# Side-chain variants of a minibinder against a DUF1353 domain-containing protein

The binder covers a largely helical surface of a DUF1353 domain-containing protein from Verrucomicrobiae. Two stretches of the target form this site, one contributing mainly leucines and threonines, the other mixing hydrophobic side chains with arginines and a lysine. The binder is a 69-residue miniprotein with three helices.

Target sequence: MEQPDIRPVLTRGGWSYRLNSPYFYEWEKHGVRRRLRIAAGFEYDGASAPRLLWTLTGIERDGLQRAGALVHDVMYRHEGRLPAGMQEVWSEGHQEWEPMPEVLWTRAEADALFCRMLREAGVSMLKRRMMYRGVRMFGWRFWKGEGTVTRS

Starting binder sequence: MKLSPRARRALRRIHRFFLPDDADNPEAEEIFGRHLVRILIKQGKARTPSEAMEFIFRLWRRELRLARQ

Predicted starting complex, target first:
Amino acid sequence: MEQPDIRPVLTRGGWSYRLNSPYFYEWEKHGVRRRLRIAAGFEYDGASAPRLLWTLTGIERDGLQRAGALVHDVMYRHEGRLPAGMQEVWSEGHQEWEPMPEVLWTRAEADALFCRMLREAGVSMLKRRMMYRGVRMFGWRFWKGEGTVTRS
Amino acid sequence: MKLSPRARRALRRIHRFFLPDDADNPEAEEIFGRHLVRILIKQGKARTPSEAMEFIFRLWRRELRLARQ
């Protein structure tokens, strides 16, 4: 798994991270290759997980675990409603990636992907389980379709 | 490791929350606690194991409060 190319950006709310080039995350499901395409310029700050979890795990949002943090923030910011073209499927017939229409992810699916990406990045099992349990129990606050927390 | 009674109760509650499948395993609880203490001392958030557990407990209670409204 490759990590995204990011740079820090100082905002009023603290540090965010901005994607310098498109990021692609590929997986396979039932023999079909799929990938996420996240456009350059996307900014994230790890707000999809409580600050407690970053502190307790020592996982850095801009370190080797940045791919998981980026993708999890994307899922949460969109409430799992990925716009057309953000997910692609490999066409064996055309030998190219083809854009999919809008794809719907549940929060449970987004959190599971986060855990898988942390594993692929070499995060220890203890840290992964803590992070996963934390986002399952607290994440609804940041996933607008499941919680009532308003960010201002 | 040596914890005050308050810190020991905090560890037990936090451990049960994050790793419920191991909640009644004292060895797992101790490993979990040493991990958290190590991280927080390295971060400069605490100087002793009891201070580390009390710091974590305050953060954890804050998150629970925010989650429950």

All structures are computed, and every effect on binding is judged from a prediction of the interface, not measured. Each variant adds one mutation to the running best, which is initially the starting binder.

## L19M

Binder Leu19, in the loop after helix 1, rests against target Arg129. With methionine here, predicted affinity is essentially unchanged, so leucine stays. Met19 touches target Leu126 as well as Arg129, but the extra reach appears to be worth little.

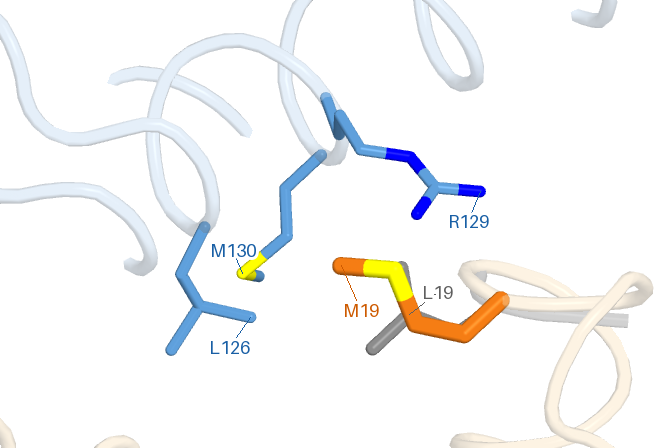
L19M with target Leu126, Arg129 and Met130, showing the old side chain in gray, the new one in orange and target residues in blue. Only one of the repeated predictions is pictured each time, with dashes for its possible hydrogen bonds; only those that persist from model to model count as bonds in the text.

## L64M

The same substitution is made at binder Leu64, which lies in helix 3 against target Phe138. Predicted affinity is higher, and the variant becomes the running best. Met64 still meets Phe138, while binder Pro20 loses contact with target Arg133. The flexible methionine may fit the aromatic ring more comfortably, although the contacts alone do not explain the gain.

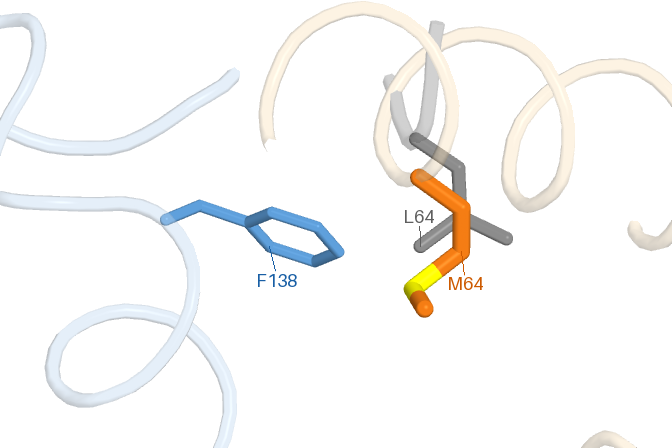
L64M beside target Phe138.

## R68A

Binder Arg68, at the end of helix 3, has no consistent partner on the target. Shortening it to alanine leaves predicted affinity about the same, and the mutation is not kept. Ala68 also lacks a partner, suggesting that this position lies outside the interface.

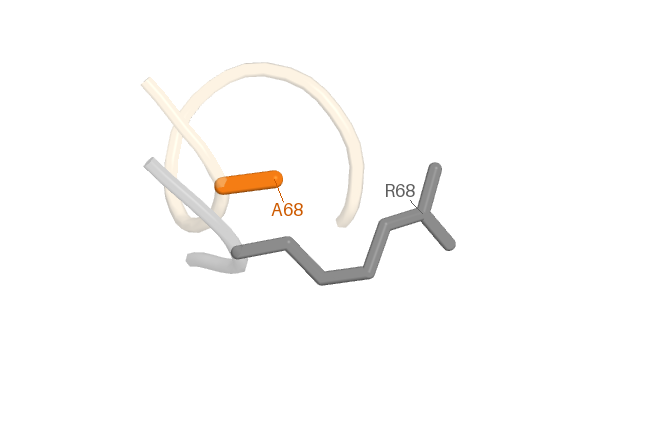
R68A, with no target residue near enough to be drawn.

## H35M

Methionine replaces binder His35, a helix 2 residue that contacts target Leu126 and Lys127. The variant has much lower predicted affinity and is set aside. It cannot be placed on the target with confidence, so its contacts are unknown. The site may need histidine's flat ring or its hydrogen-bonding nitrogens, both of which methionine lacks.

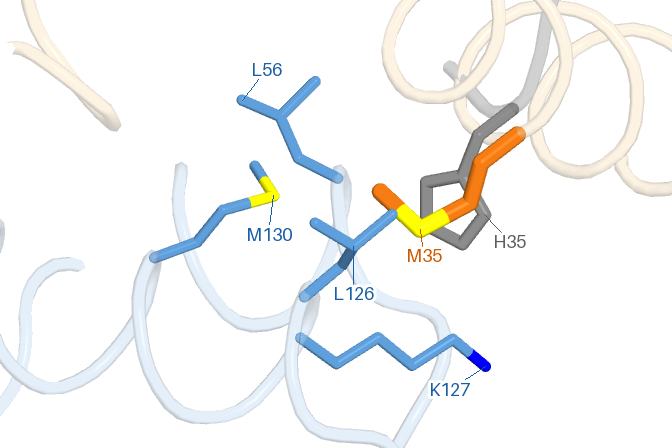
H35M with target Leu56, Leu126, Lys127 and Met130.

## E63R

In helix 3, binder Glu63 forms a salt bridge with target Arg141 and lies against target Pro50, Leu52 and Phe138. Arginine in its place gives far lower predicted affinity, so glutamate remains. No reliable binding arrangement emerges, plausibly because the charge reversal turns attraction to Arg141 into repulsion.

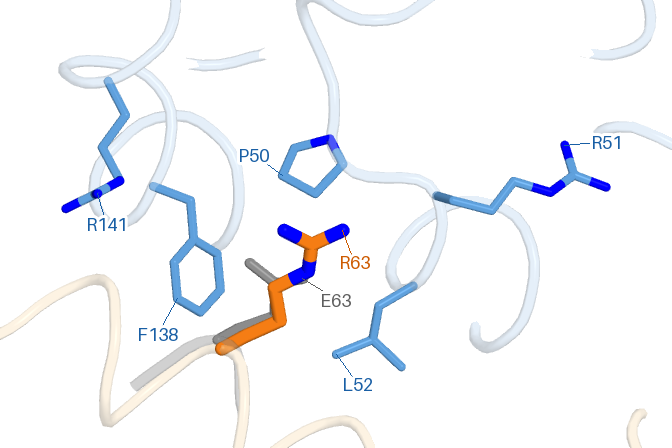
E63R with target Pro50, Arg51, Leu52, Phe138 and Arg141.

## I56R

Binder Ile56, in helix 3, touches target Leu56 and is here mutated to arginine. Predicted affinity is much lower, and the running best stands. The modelled complex is too uncertain to interpret, but a long, charged side chain probably fits poorly against a leucine, where it would shed water without finding a polar partner.

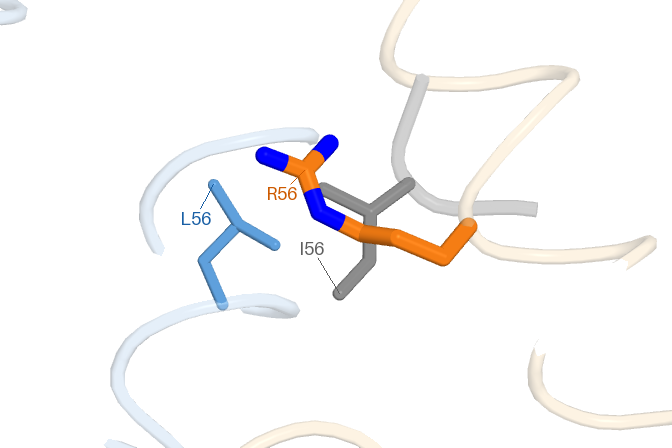
I56R, overlaid on the earlier design's pose, with target Leu56.

## L59M

This mutation puts methionine at binder Leu59, which contacts target Leu52 from helix 3. There is little change in predicted affinity, and leucine is retained. Met59 reaches target Thr55 in addition to Leu52, and binder Lys45 also meets Thr55. The added contacts bring no evident benefit, and either hydrophobic side chain seems adequate.

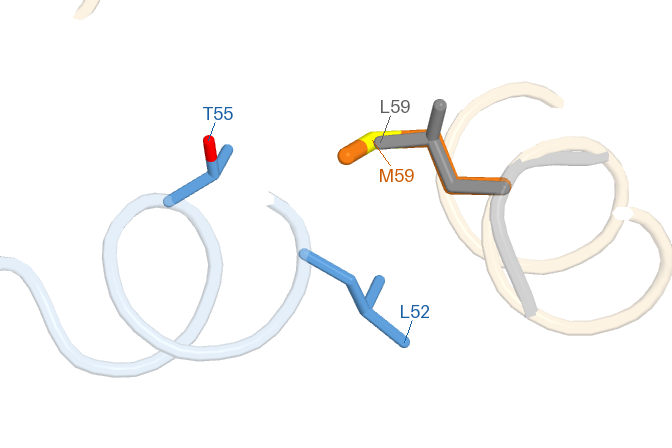
L59M with target Leu52 and Thr55.

## Q43L

Binder Gln43, in helix 2, hydrogen-bonds to the backbone of target Thr55. When it becomes leucine, predicted affinity is far lower, and the variant is dropped. The binder's position on the target is no longer well defined. Leucine's side chain cannot hydrogen-bond, which suggests that this polar link helps hold helix 2 in place.

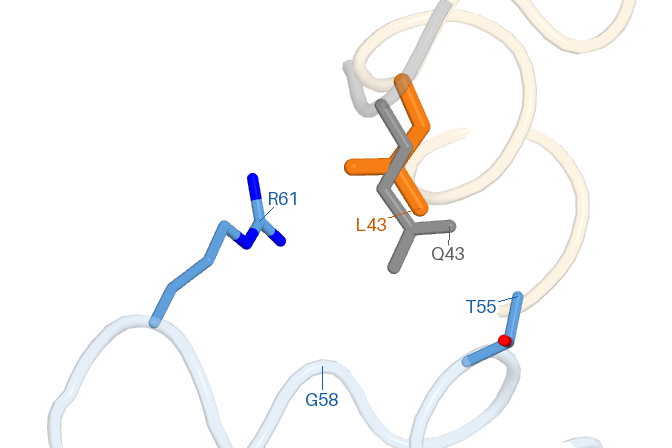
Q43L with target Thr55, Gly58 and Arg61.

## I39W

One turn earlier in helix 2, tryptophan replaces binder Ile39, which leans on target Thr57. Much lower predicted affinity results, so isoleucine stays. There is no dependable model of the new contacts, but the bulky indole may be too large for a position so close to the target.

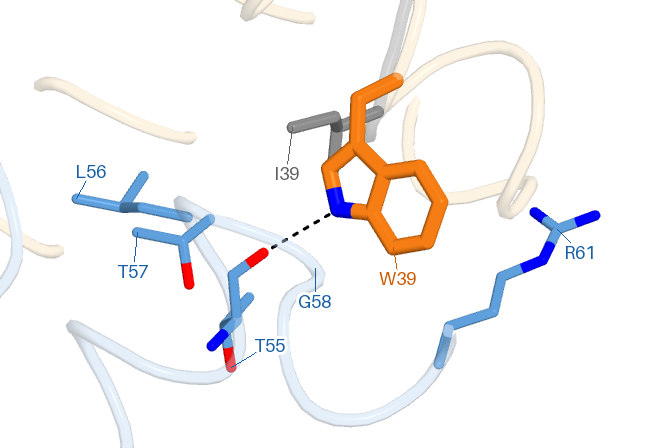
I39W with target Thr55, Leu56, Thr57, Gly58 and Arg61.

## L36F

In the running best, binder Leu36 of helix 2 touches target Leu56 and Met130, spanning both stretches of the site. Predicted affinity is far lower with phenylalanine, which is not carried forward. The variant has no convincing bound arrangement. Because the side chain remains hydrophobic, the size and rigidity of the ring are the likely cause.

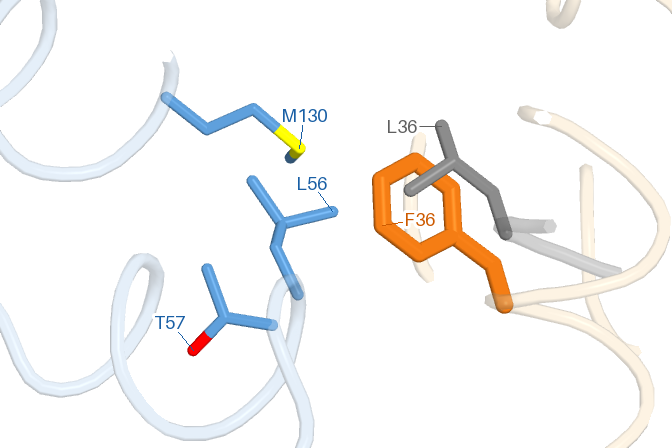
L36F with target Leu56, Thr57 and Met130.

## L36V

Binder Leu36, against target Leu56 and Met130, is next changed to valine. This gives higher predicted affinity, and L36V joins L64M in the running best. Val36 keeps only the contact with target Leu56. Binder Ile56 and Trp60 now meet target Leu52 in place of binder Leu59, and binder Phe32 parts from target Leu126. Together with the phenylalanine result, this suggests a tight space in which a smaller side chain lets the helices settle more favorably.

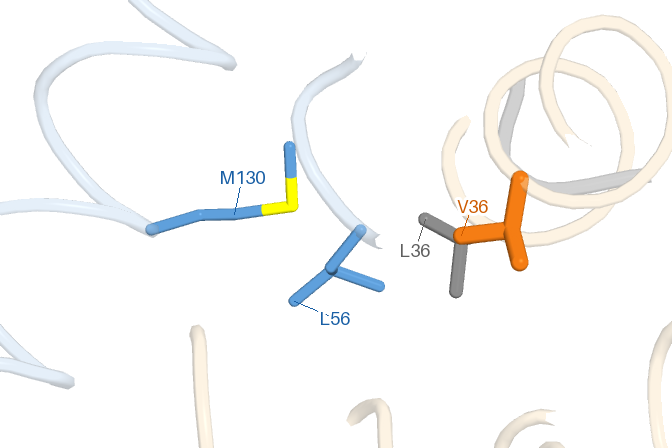
L36V with target Leu56 and Met130.

## I56A

Alanine replaces binder Ile56 in helix 3, which now contacts target Leu52 and Leu56. Predicted affinity is much higher, making this variant the running best.

Ala56 touches only target Leu56, but the surrounding interface shifts. Binder His35 gains a hydrogen bond to the backbone of that leucine, binder Leu40 comes to rest against it, and binder Pro20 regains target Arg133. Binder Leu19, Val36 and Ile39 lose their contacts with target Leu126, Leu56 and Thr57, respectively. Removing bulk probably lets target Leu56 seat better between helices 2 and 3, a reading that also fits the poor result with arginine.

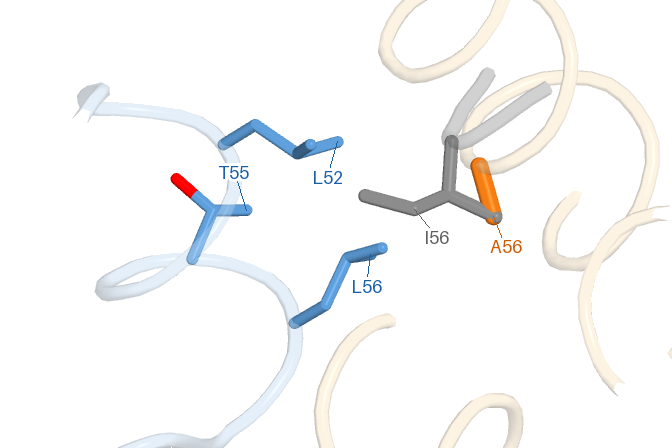
I56A with target Leu52, Thr55 and Leu56.

## E63I

Binder Glu63, still paired with target Arg141 and touching Pro50, Leu52 and Phe138, is mutated to isoleucine. The variant shows far lower predicted affinity and is not kept. Ile63 contacts target Leu52, Leu53 and Phe138, and binder Leu59 reaches target Leu56, but the salt bridge is gone. Binder His35 also loses its hydrogen bond and its contact with target Met130, and binder Leu40 leaves target Leu56. Both substitutions at position 63 thus point to a need for the negative charge, which hydrophobic contact does not appear to replace.

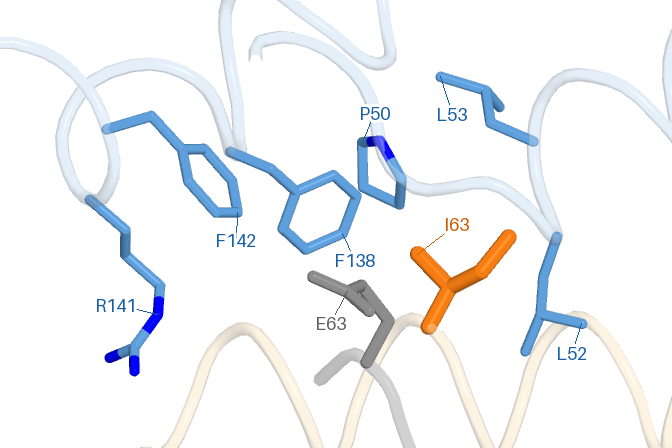
E63I with target Pro50, Leu52, Leu53, Phe138, Arg141 and Phe142.

## S50D

Binder Ser50, near the start of helix 3, makes no lasting contact with the target. With aspartate, predicted affinity is about the same, and serine remains. Asp50 does not engage the target either, so its charge is probably too remote to matter.

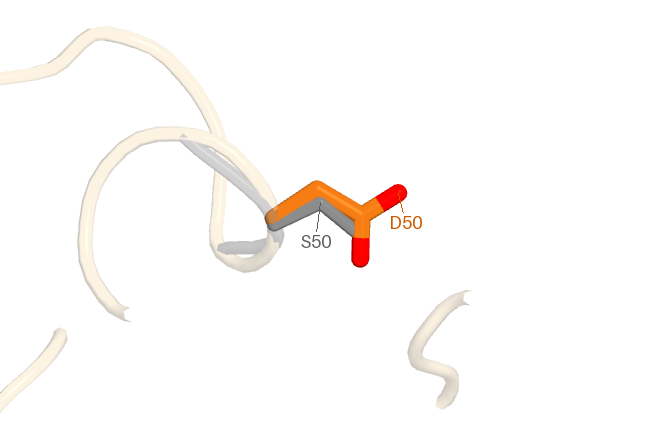
S50D, with no target residue close enough to show.

## L66R

Arginine is introduced at binder Leu66, which lies against target Arg141 late in helix 3. Predicted affinity hardly moves, and the running best keeps leucine. Arg66 only grazes Arg141. The leucine contact may contribute little, and the flexible arginine can perhaps turn toward solvent to avoid repulsion.

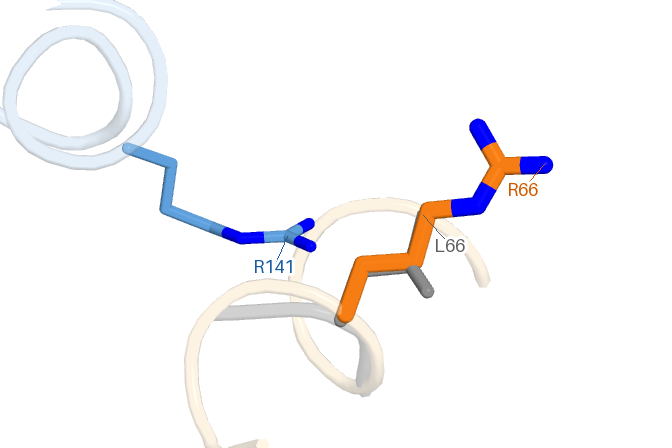
L66R beside target Arg141.

## F18Y

Binder Phe18, in helix 1, sits among target Leu53, Leu56 and Met130, and mutation to tyrosine adds a single hydroxyl. Predicted affinity is much lower, so phenylalanine stays. Tyr18 keeps those neighbors and also touches target Arg133, while binder His35 loses contact with target Met130. A likely explanation is the cost of crowding a polar group into a hydrophobic pocket.

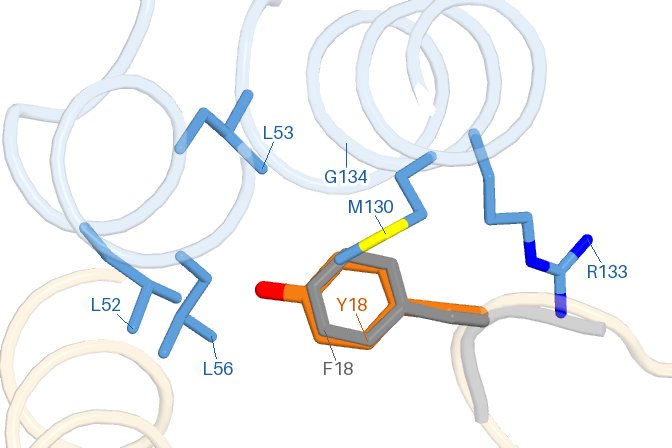
F18Y with target Leu52, Leu53, Leu56, Met130, Arg133 and Gly134.

## L64M, L36V and I56A together

The best design overall carries L64M, L36V and I56A. Its predicted affinity is much higher than that of the starting binder, and its interface is modelled with confidence.

Final binder sequence: MKLSPRARRALRRIHRFFLPDDADNPEAEEIFGRHVVRILIKQGKARTPSEAMEFAFRLWRREMRLARQ

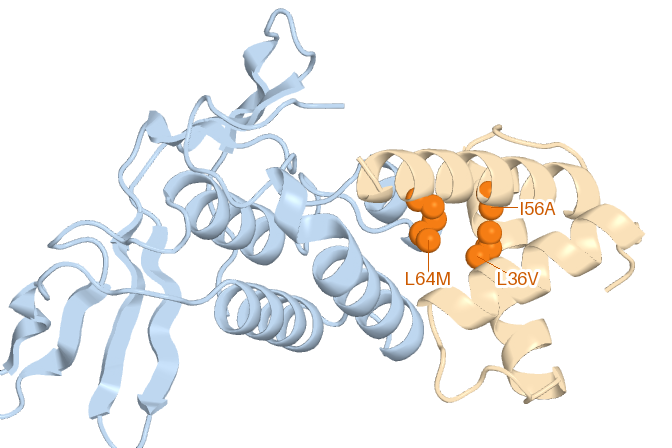
The whole final complex, with the target in pale blue, the binder in pale orange and the side chains that differ from the start as orange spheres.

For this target, the predictions favor a closely fitted hydrophobic center. Binder position 18 is best served by phenylalanine against target Leu53, Leu56 and Met130, and positions 36 and 56 by small nonpolar residues, valine and alanine, near target Leu56. Methionine is preferred to leucine at binder position 64, against target Phe138.

They also favor keeping the binder's polar anchors: His35 and Gln43 for hydrogen bonds to the target backbone at Leu56 and Thr55, and Glu63 for the salt bridge with target Arg141. In the final model, binder Phe17 also lies on target Met137 and Phe138, and binder Asp22 pairs with target Arg129, though no variant tests either.

The substitutions tried at binder positions 19, 50, 59, 66 and 68 make little difference. The predictions argue against large aromatic residues at 36 or 39, arginine at 56, a ring hydroxyl at 18, charge reversal at 63, and exchanging any of the three polar anchors for a hydrophobic side chain.